# Designing a minibinder for an Actinomycetes cupin

The target is a cupin domain protein from Actinomycetes, related to quercetin dioxygenase.

Target sequence: MSMAYLAQPEQQQQLEWLDGGTLAILLDGKATDGQLMIGRFDVSEGEAPPYHKHTREDEVFMLIKGTALLWYDDQEMELSEGGIVFLPKNIPHAYRITSKKADLLMVNTPAGIEGMFRYAGRDKATPRPDGFEISPARMAEGADKFGQVILGPPR

Starting binder: MDKGFTFDLPPDEDGFVKIITFKFGDEYSFLLIDKKDKGKWLTDKDPEFKKYRDKFLKALDEQGVDEVLDNYKDNPERKKELKEIIDDFYKKQ

Predicted starting complex, target first:
């Protein structure tokens, strides 16, 4: 049975992610009885994940601030500030941030993708190793463990 | 193909120690990983792609292609995918 859950900003886990970006995990599967995950990215121009698909989760992706190029199903689209996209599971996609800074809301249903981010990302509550970067090997392993399929390089 | 295939590379001057090979449709790409765990992407449009395709095949030859494929005996679809990549790479060599 699902229960109400509240997380103030200081309760939200923050992970260092690609290119020095930050992912805040706002709601995870534990909080939502597996129903959904909500994350918020604070990222910069050029941030782009590998071309990939989610085998378990549908994804909603909204630009609160900034702009991006988005690729899905052989389409290239601009995503403007305030824009939102729905990416069904198993649809290959990629994005690239085109504004100087961006603030992105990510919602996945069901929850689960946060496991990959926790596996490969760095919890910002811990000391940062000098020269830290996301490990490609660990990202590939995390993707495999949590049903994410890397298909190729960033676009 | 749904996910990459990871292999160790023989030591060389370039410093890369692992290669992850991806196939999506007719396109191939590599994620090369050095000993400091830093990655470099190559696509089949990059000038260096042939160099690392050849290194990948050499590493497979040294291990034995049949033995490498046998590591996937419990996952026939993955085994078939890897065999297709290997066959295609040899054809293009």

All structures and binding effects here come from computational prediction, not laboratory measurement.

## The binder's strands

Binder residue F24 packs against the target's Y51, P92 and L151. What's the predicted binding outcome of F24→L?

Result: An improvement. Leucine keeps only the Y51 contact, so a large aromatic ring seems unnecessary here. This candidate becomes the baseline, the best design so far, on which further mutations are made.

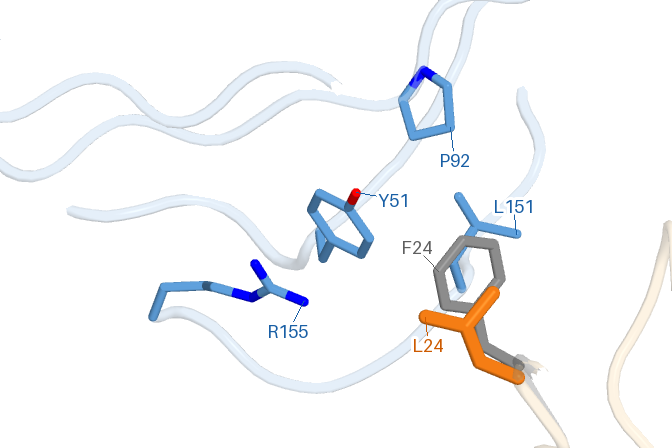
F24→L near target Y51, P92 and L151, with the old side chain gray, the new one orange and target residues blue. Throughout, dashed lines are the polar contacts of just the one model drawn; the text counts only contacts that most of the models share.

The binder's I20 grazes target A140, K38 rests on E133, and W41 lies against P50, I150 and G152 through P154. What verdict would you predict for I20→F/K38→Y/W41→Y?

Result: Strongly unfavourable; the candidate has no reliable docking position and is dropped. Shrinking the broad tryptophan surface or removing the positive charge beside E133 could be responsible, as could the added bulk at 20.

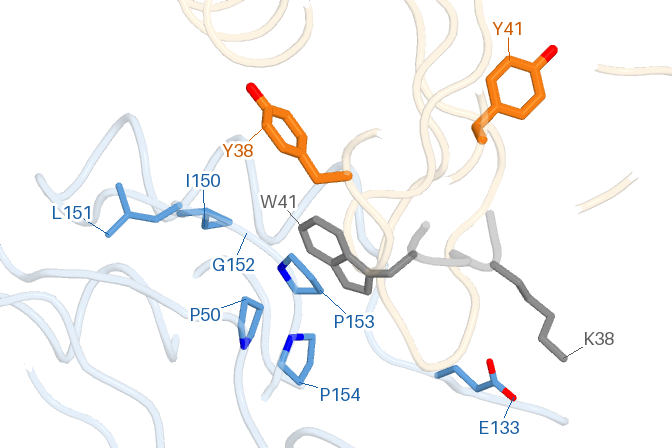
K38→Y and W41→Y overlaid on the baseline pose, near target P50, E133 and I150 through P154.

## The N-terminal loop and its neighbours

Binder D2 touches target V149, K3 forms a salt bridge with D144, and F22 packs against I150 and L151. What is the expected affinity change for D2→W/K3→H/F22→W?

Result: A decrease, so the baseline stays. W2 reaches target P136, A140 and I150, while M1, H3 and W22 hydrogen-bond to the I150 backbone. However, the salt bridge disappears, binder I33 loses A137, and W41 loses I150. The rearranged loop may cost more than it gains.

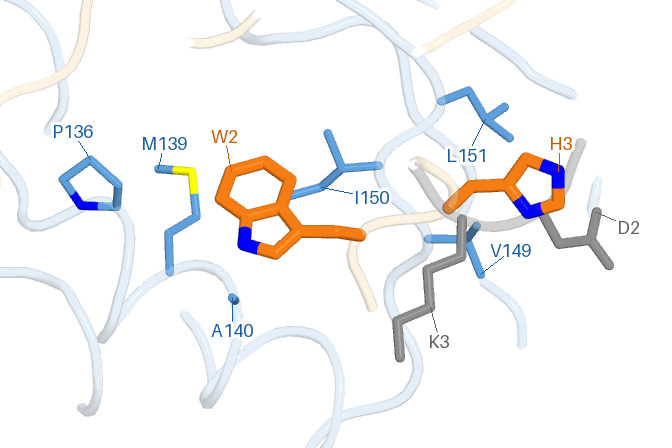
D2→W and K3→H near target P136, A140, V149 and I150, with the old binder overlaid on the new pose.

Binder M1 brushes target V149 and L151, and G39 brushes P136. What does the prediction give for M1→V/G39→Y?

Result: A large reduction in binding, with no dependable pose, and both are discarded. Tyrosine may not fit where glycine sat, though valine's effect cannot be separated out.

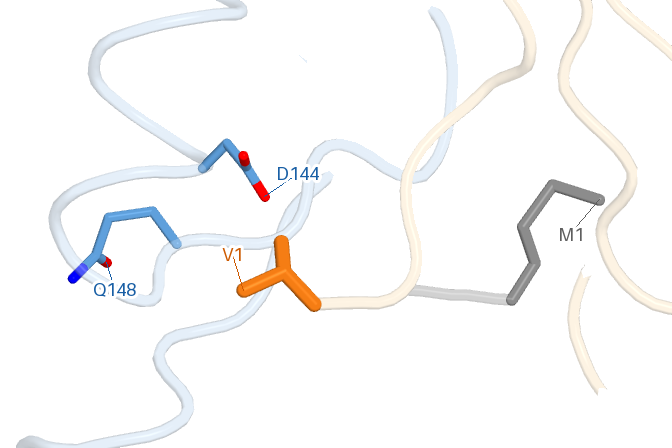
M1→V overlaid on the baseline pose, near target D144 and Q148.

Binder M1 and D2 lie by target V149, while I33 packs against P136 and A137. How would you expect M1→L/D2→A/I33→M to fare?

Result: Very unfavourably; predicted binding falls sharply and the baseline stands. L1 makes a backbone hydrogen bond with target Q148, A2 makes only glancing contacts, and M33 keeps isoleucine's partners. Binder K3 loses D144, which may contribute.

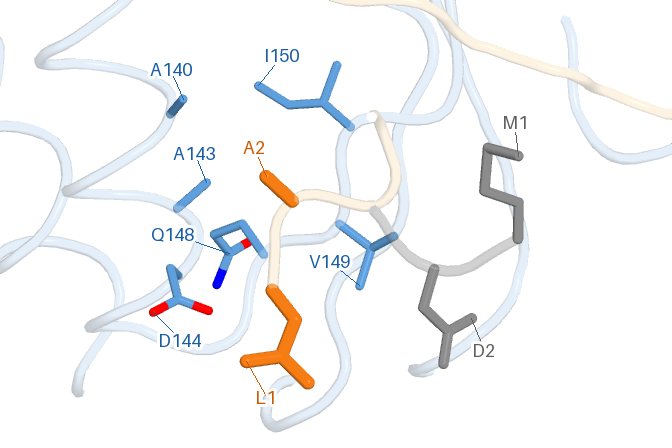
M1→L and D2→A near target A140, D144, Q148 and I150, with the old binder overlaid on the new pose.

## Around binder position 24

Binder K3 pairs with target D144, L24 touches Y51, and E81, on a helix, has no steady target contact. What is the expected affinity change for K3→H/L24→D/E81→F?

Result: An increase, and all three enter the baseline. H3 only skims target D144 and V149, D24 packs against L151, and F81 still makes no lasting contact. Binder F22, I33 and W41 each lose a partner. The contacts don't explain the gain, but the K3 salt bridge appears dispensable.

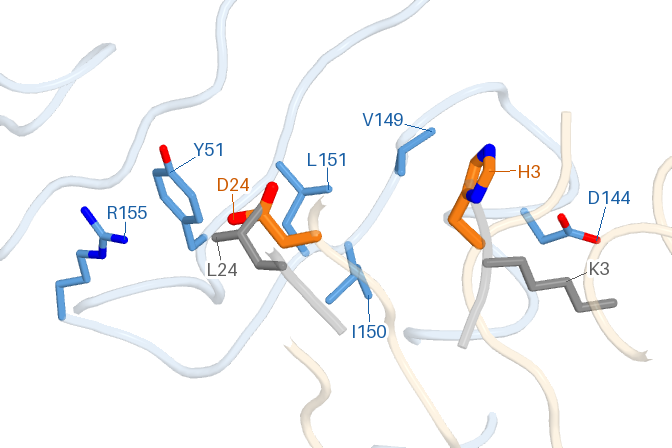
K3→H and L24→D near target Y51, D144, V149 and L151.

Binder D24 rests on target L151, and D37 hydrogen-bonds to S135. What's the modelled binding outcome of D24→E/D37→F?

Result: A large reduction, so neither is kept. E24 still touches L151, but F37 merely grazes S135 and P136. Phenylalanine cannot accept serine's hydrogen bond, making it the likelier cause, although glutamate's extra length may also matter.

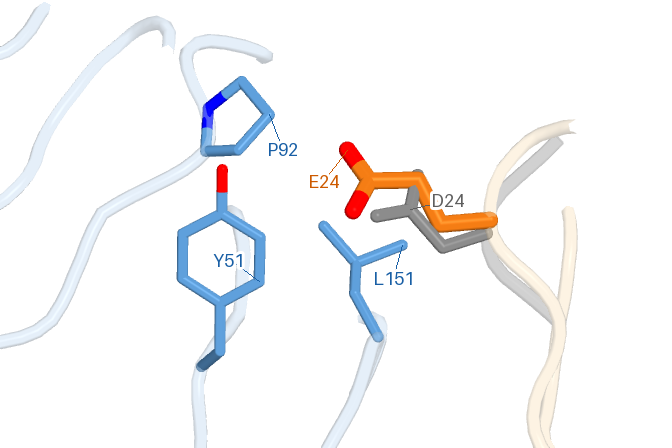
D24→E near target Y51, P92 and L151.

Binder H3 skims target D144 and V149, F22 packs against I150, and D24 against L151. What verdict would you predict for H3→F/F22→Y/D24→K?

Result: Unfavourable; binding goes down and the baseline holds. F3 hardly reaches D144, Y22 adds L151, and K24 shifts to Y51. Reversing the charge at 24 or placing a hydroxyl beside hydrophobic residues might account for the loss.

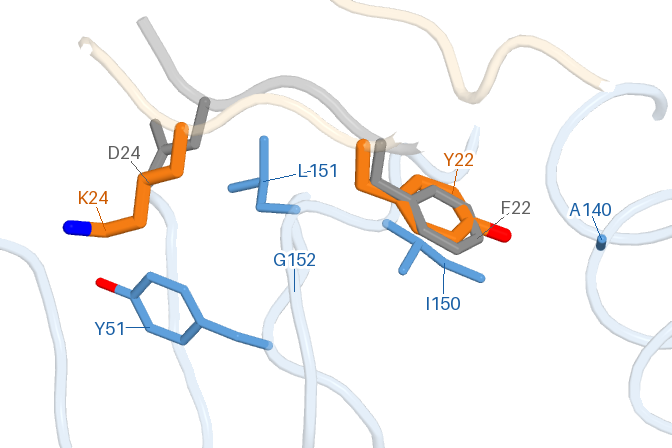
F22→Y and D24→K near target Y51, A140, I150 and L151.

## Beside the target's helix

Binder G4 has no steady target contact, and K23 just reaches L151. What is the expected affinity change for G4→Q/K23→R?

Result: An increase, and both are carried forward. Q4 packs against target A140 and D144 and hydrogen-bonds to the A140 backbone, while binder I33 regains A137. R23 remains marginal, so glutamine, with its reach and amide group, is the more plausible contributor.

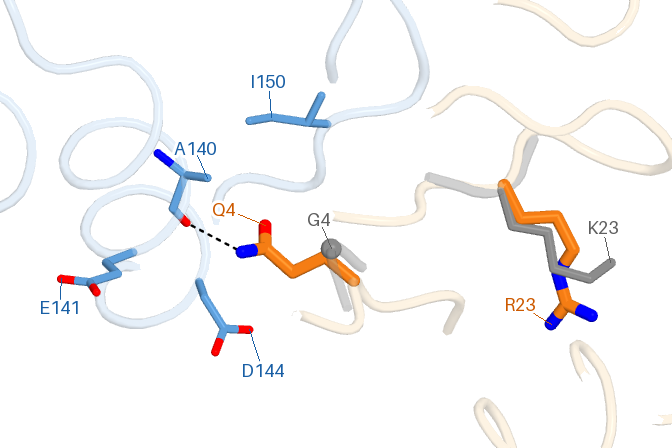
G4→Q and K23→R, with target A140, E141, D144 and I150.

Binder H3 now has no persistent target contact. What's the predicted binding outcome of H3→K?

Result: No meaningful shift, so histidine stays. Lysine does not recover its salt bridge to target D144, suggesting that this side chain contributes little in the current loop.

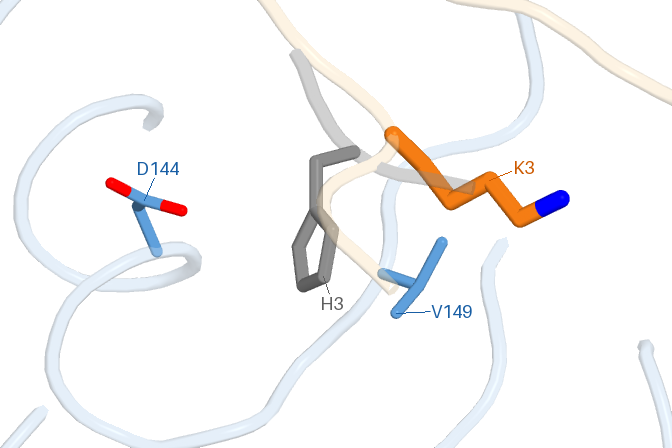
H3→K near target D144 and V149.

Binder Q4 hydrogen-bonds to the target's A140 backbone, and D37 to S135. What verdict do you expect for Q4→I/D37→Y?

Result: Strongly unfavourable; predicted binding plunges and both are rejected. I4 still packs against A140 and D144, but Y37 only brushes P136, and both hydrogen bonds vanish. Binder I33 also loses P136. New packing by binder I20 and F22 apparently cannot replace these interactions.

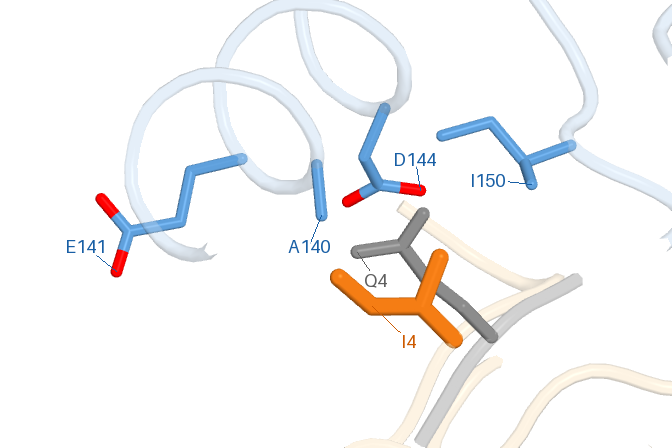
Q4→I near target A140, E141, D144 and I150.

Binder D2 no longer makes steady contact with the target. What is the expected affinity change for D2→G?

Result: An increase, and glycine joins the baseline. G2 barely meets target D144, but binder M1 now packs against it. Glycine's flexibility may let the loop settle, and removing a negative charge near D144 may ease repulsion.

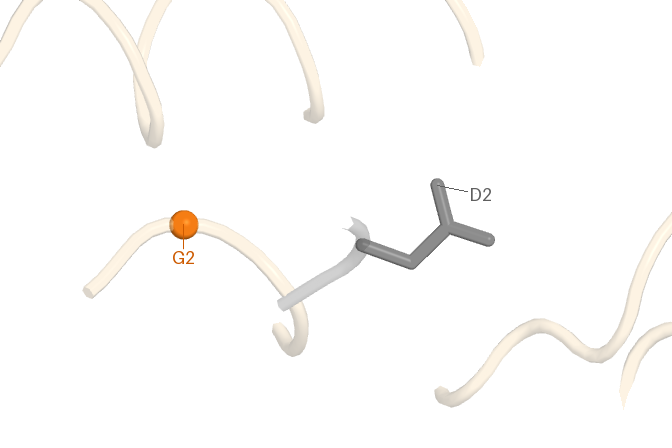
D2→G, with the old binder overlaid on the new pose and no target residue close enough to draw.

Binder Q4 holds target A140 and D144, while R78, on a helix, forms a salt bridge with D144. What's the computed binding outcome of Q4→A/R78→F?

Result: A reduction, leaving the baseline unchanged. Neither replacement keeps a steady contact, and binder M1 loses D144 and G147. A hydrogen bond and a charge pair disappear together, so either could explain the decline.

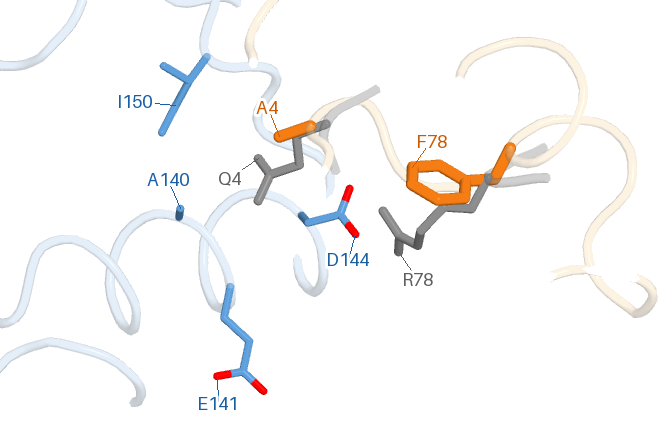
Q4→A and R78→F, with target A140, E141, D144 and I150.

## The strand facing target I150 and L151

Binder D24 packs against target L151. What verdict would you predict for D24→V?

Result: Unfavourable; binding goes down and aspartate stays. Valine still touches L151, while binder I33 loses A137. Aspartate's charge or shape may suit this spot better, though the contacts don't show how.

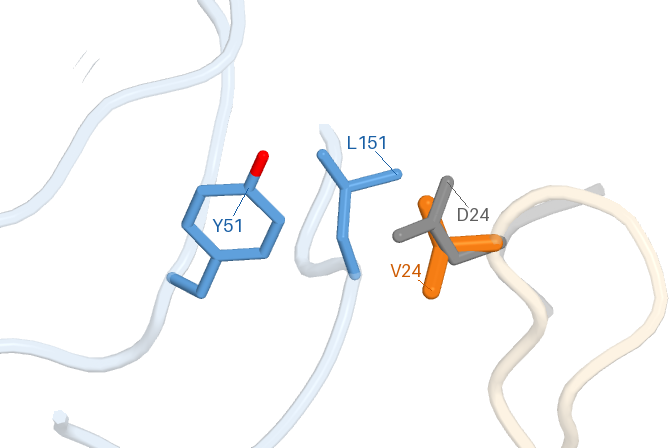
D24→V near target Y51 and L151.

Binder F22 packs against target I150, and K38 forms a salt bridge with E133. What is the expected affinity change for F22→A/K38→L?

Result: A large decrease, with no trustworthy pose, so both are set aside. Alanine probably leaves a gap beside I150, and leucine cannot pair with glutamate; their separate costs are unknown.

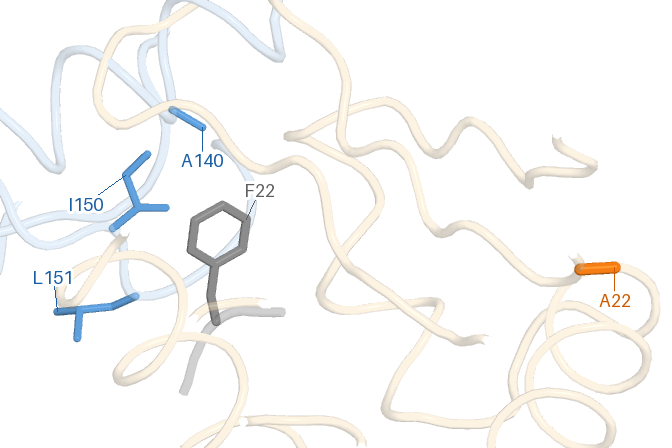
F22→A overlaid on the baseline pose, near target A140, I150 and L151.

## The whole interface

The best design carries D2→G/K3→H/G4→Q/K23→R/F24→D/E81→F. It is predicted to bind far better than the starting binder, with a confidently modelled interface.

Final binder: MGHQFTFDLPPDEDGFVKIITFRDGDEYSFLLIDKKDKGKWLTDKDPEFKKYRDKFLKALDEQGVDEVLDNYKDNPERKKFLKEIIDDFYKKQ

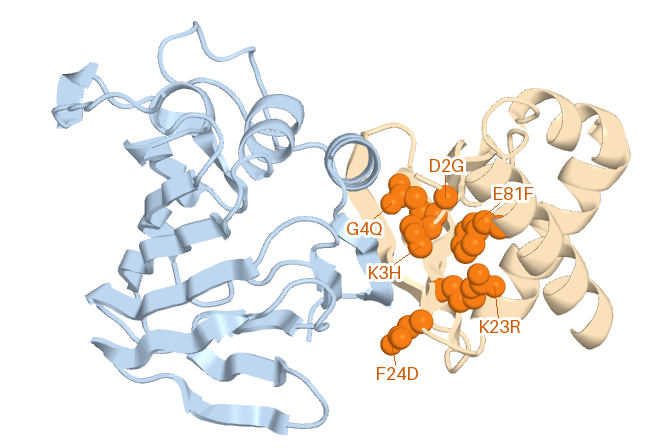
The final complex, with the target pale blue, the binder pale orange and side chains that differ from the start as orange spheres.

The predictions favour hydrophobic packing supported by specific polar contacts. Binder W41 spreads over target P50 and G152 through P154, with T43 also on P153. F22 covers I150, while L31 and I33 meet P136 and A137. On the polar side, D37 hydrogen-bonds to target S135, Q4 to the A140 backbone, and positive K38 and R78 pair with E133 and D144. Single mutations support glycine over aspartate at binder position 2 and aspartate over valine at 24, while position 3 accepts histidine or lysine.

The predictions discourage aromatic residues at binder position 37, replacing Q4, K38 or R78 with uncharged, greasier side chains, and changing F22 or W41, although each was tested only alongside other mutations. Extra contacts alone do not ensure better modelled binding to this target.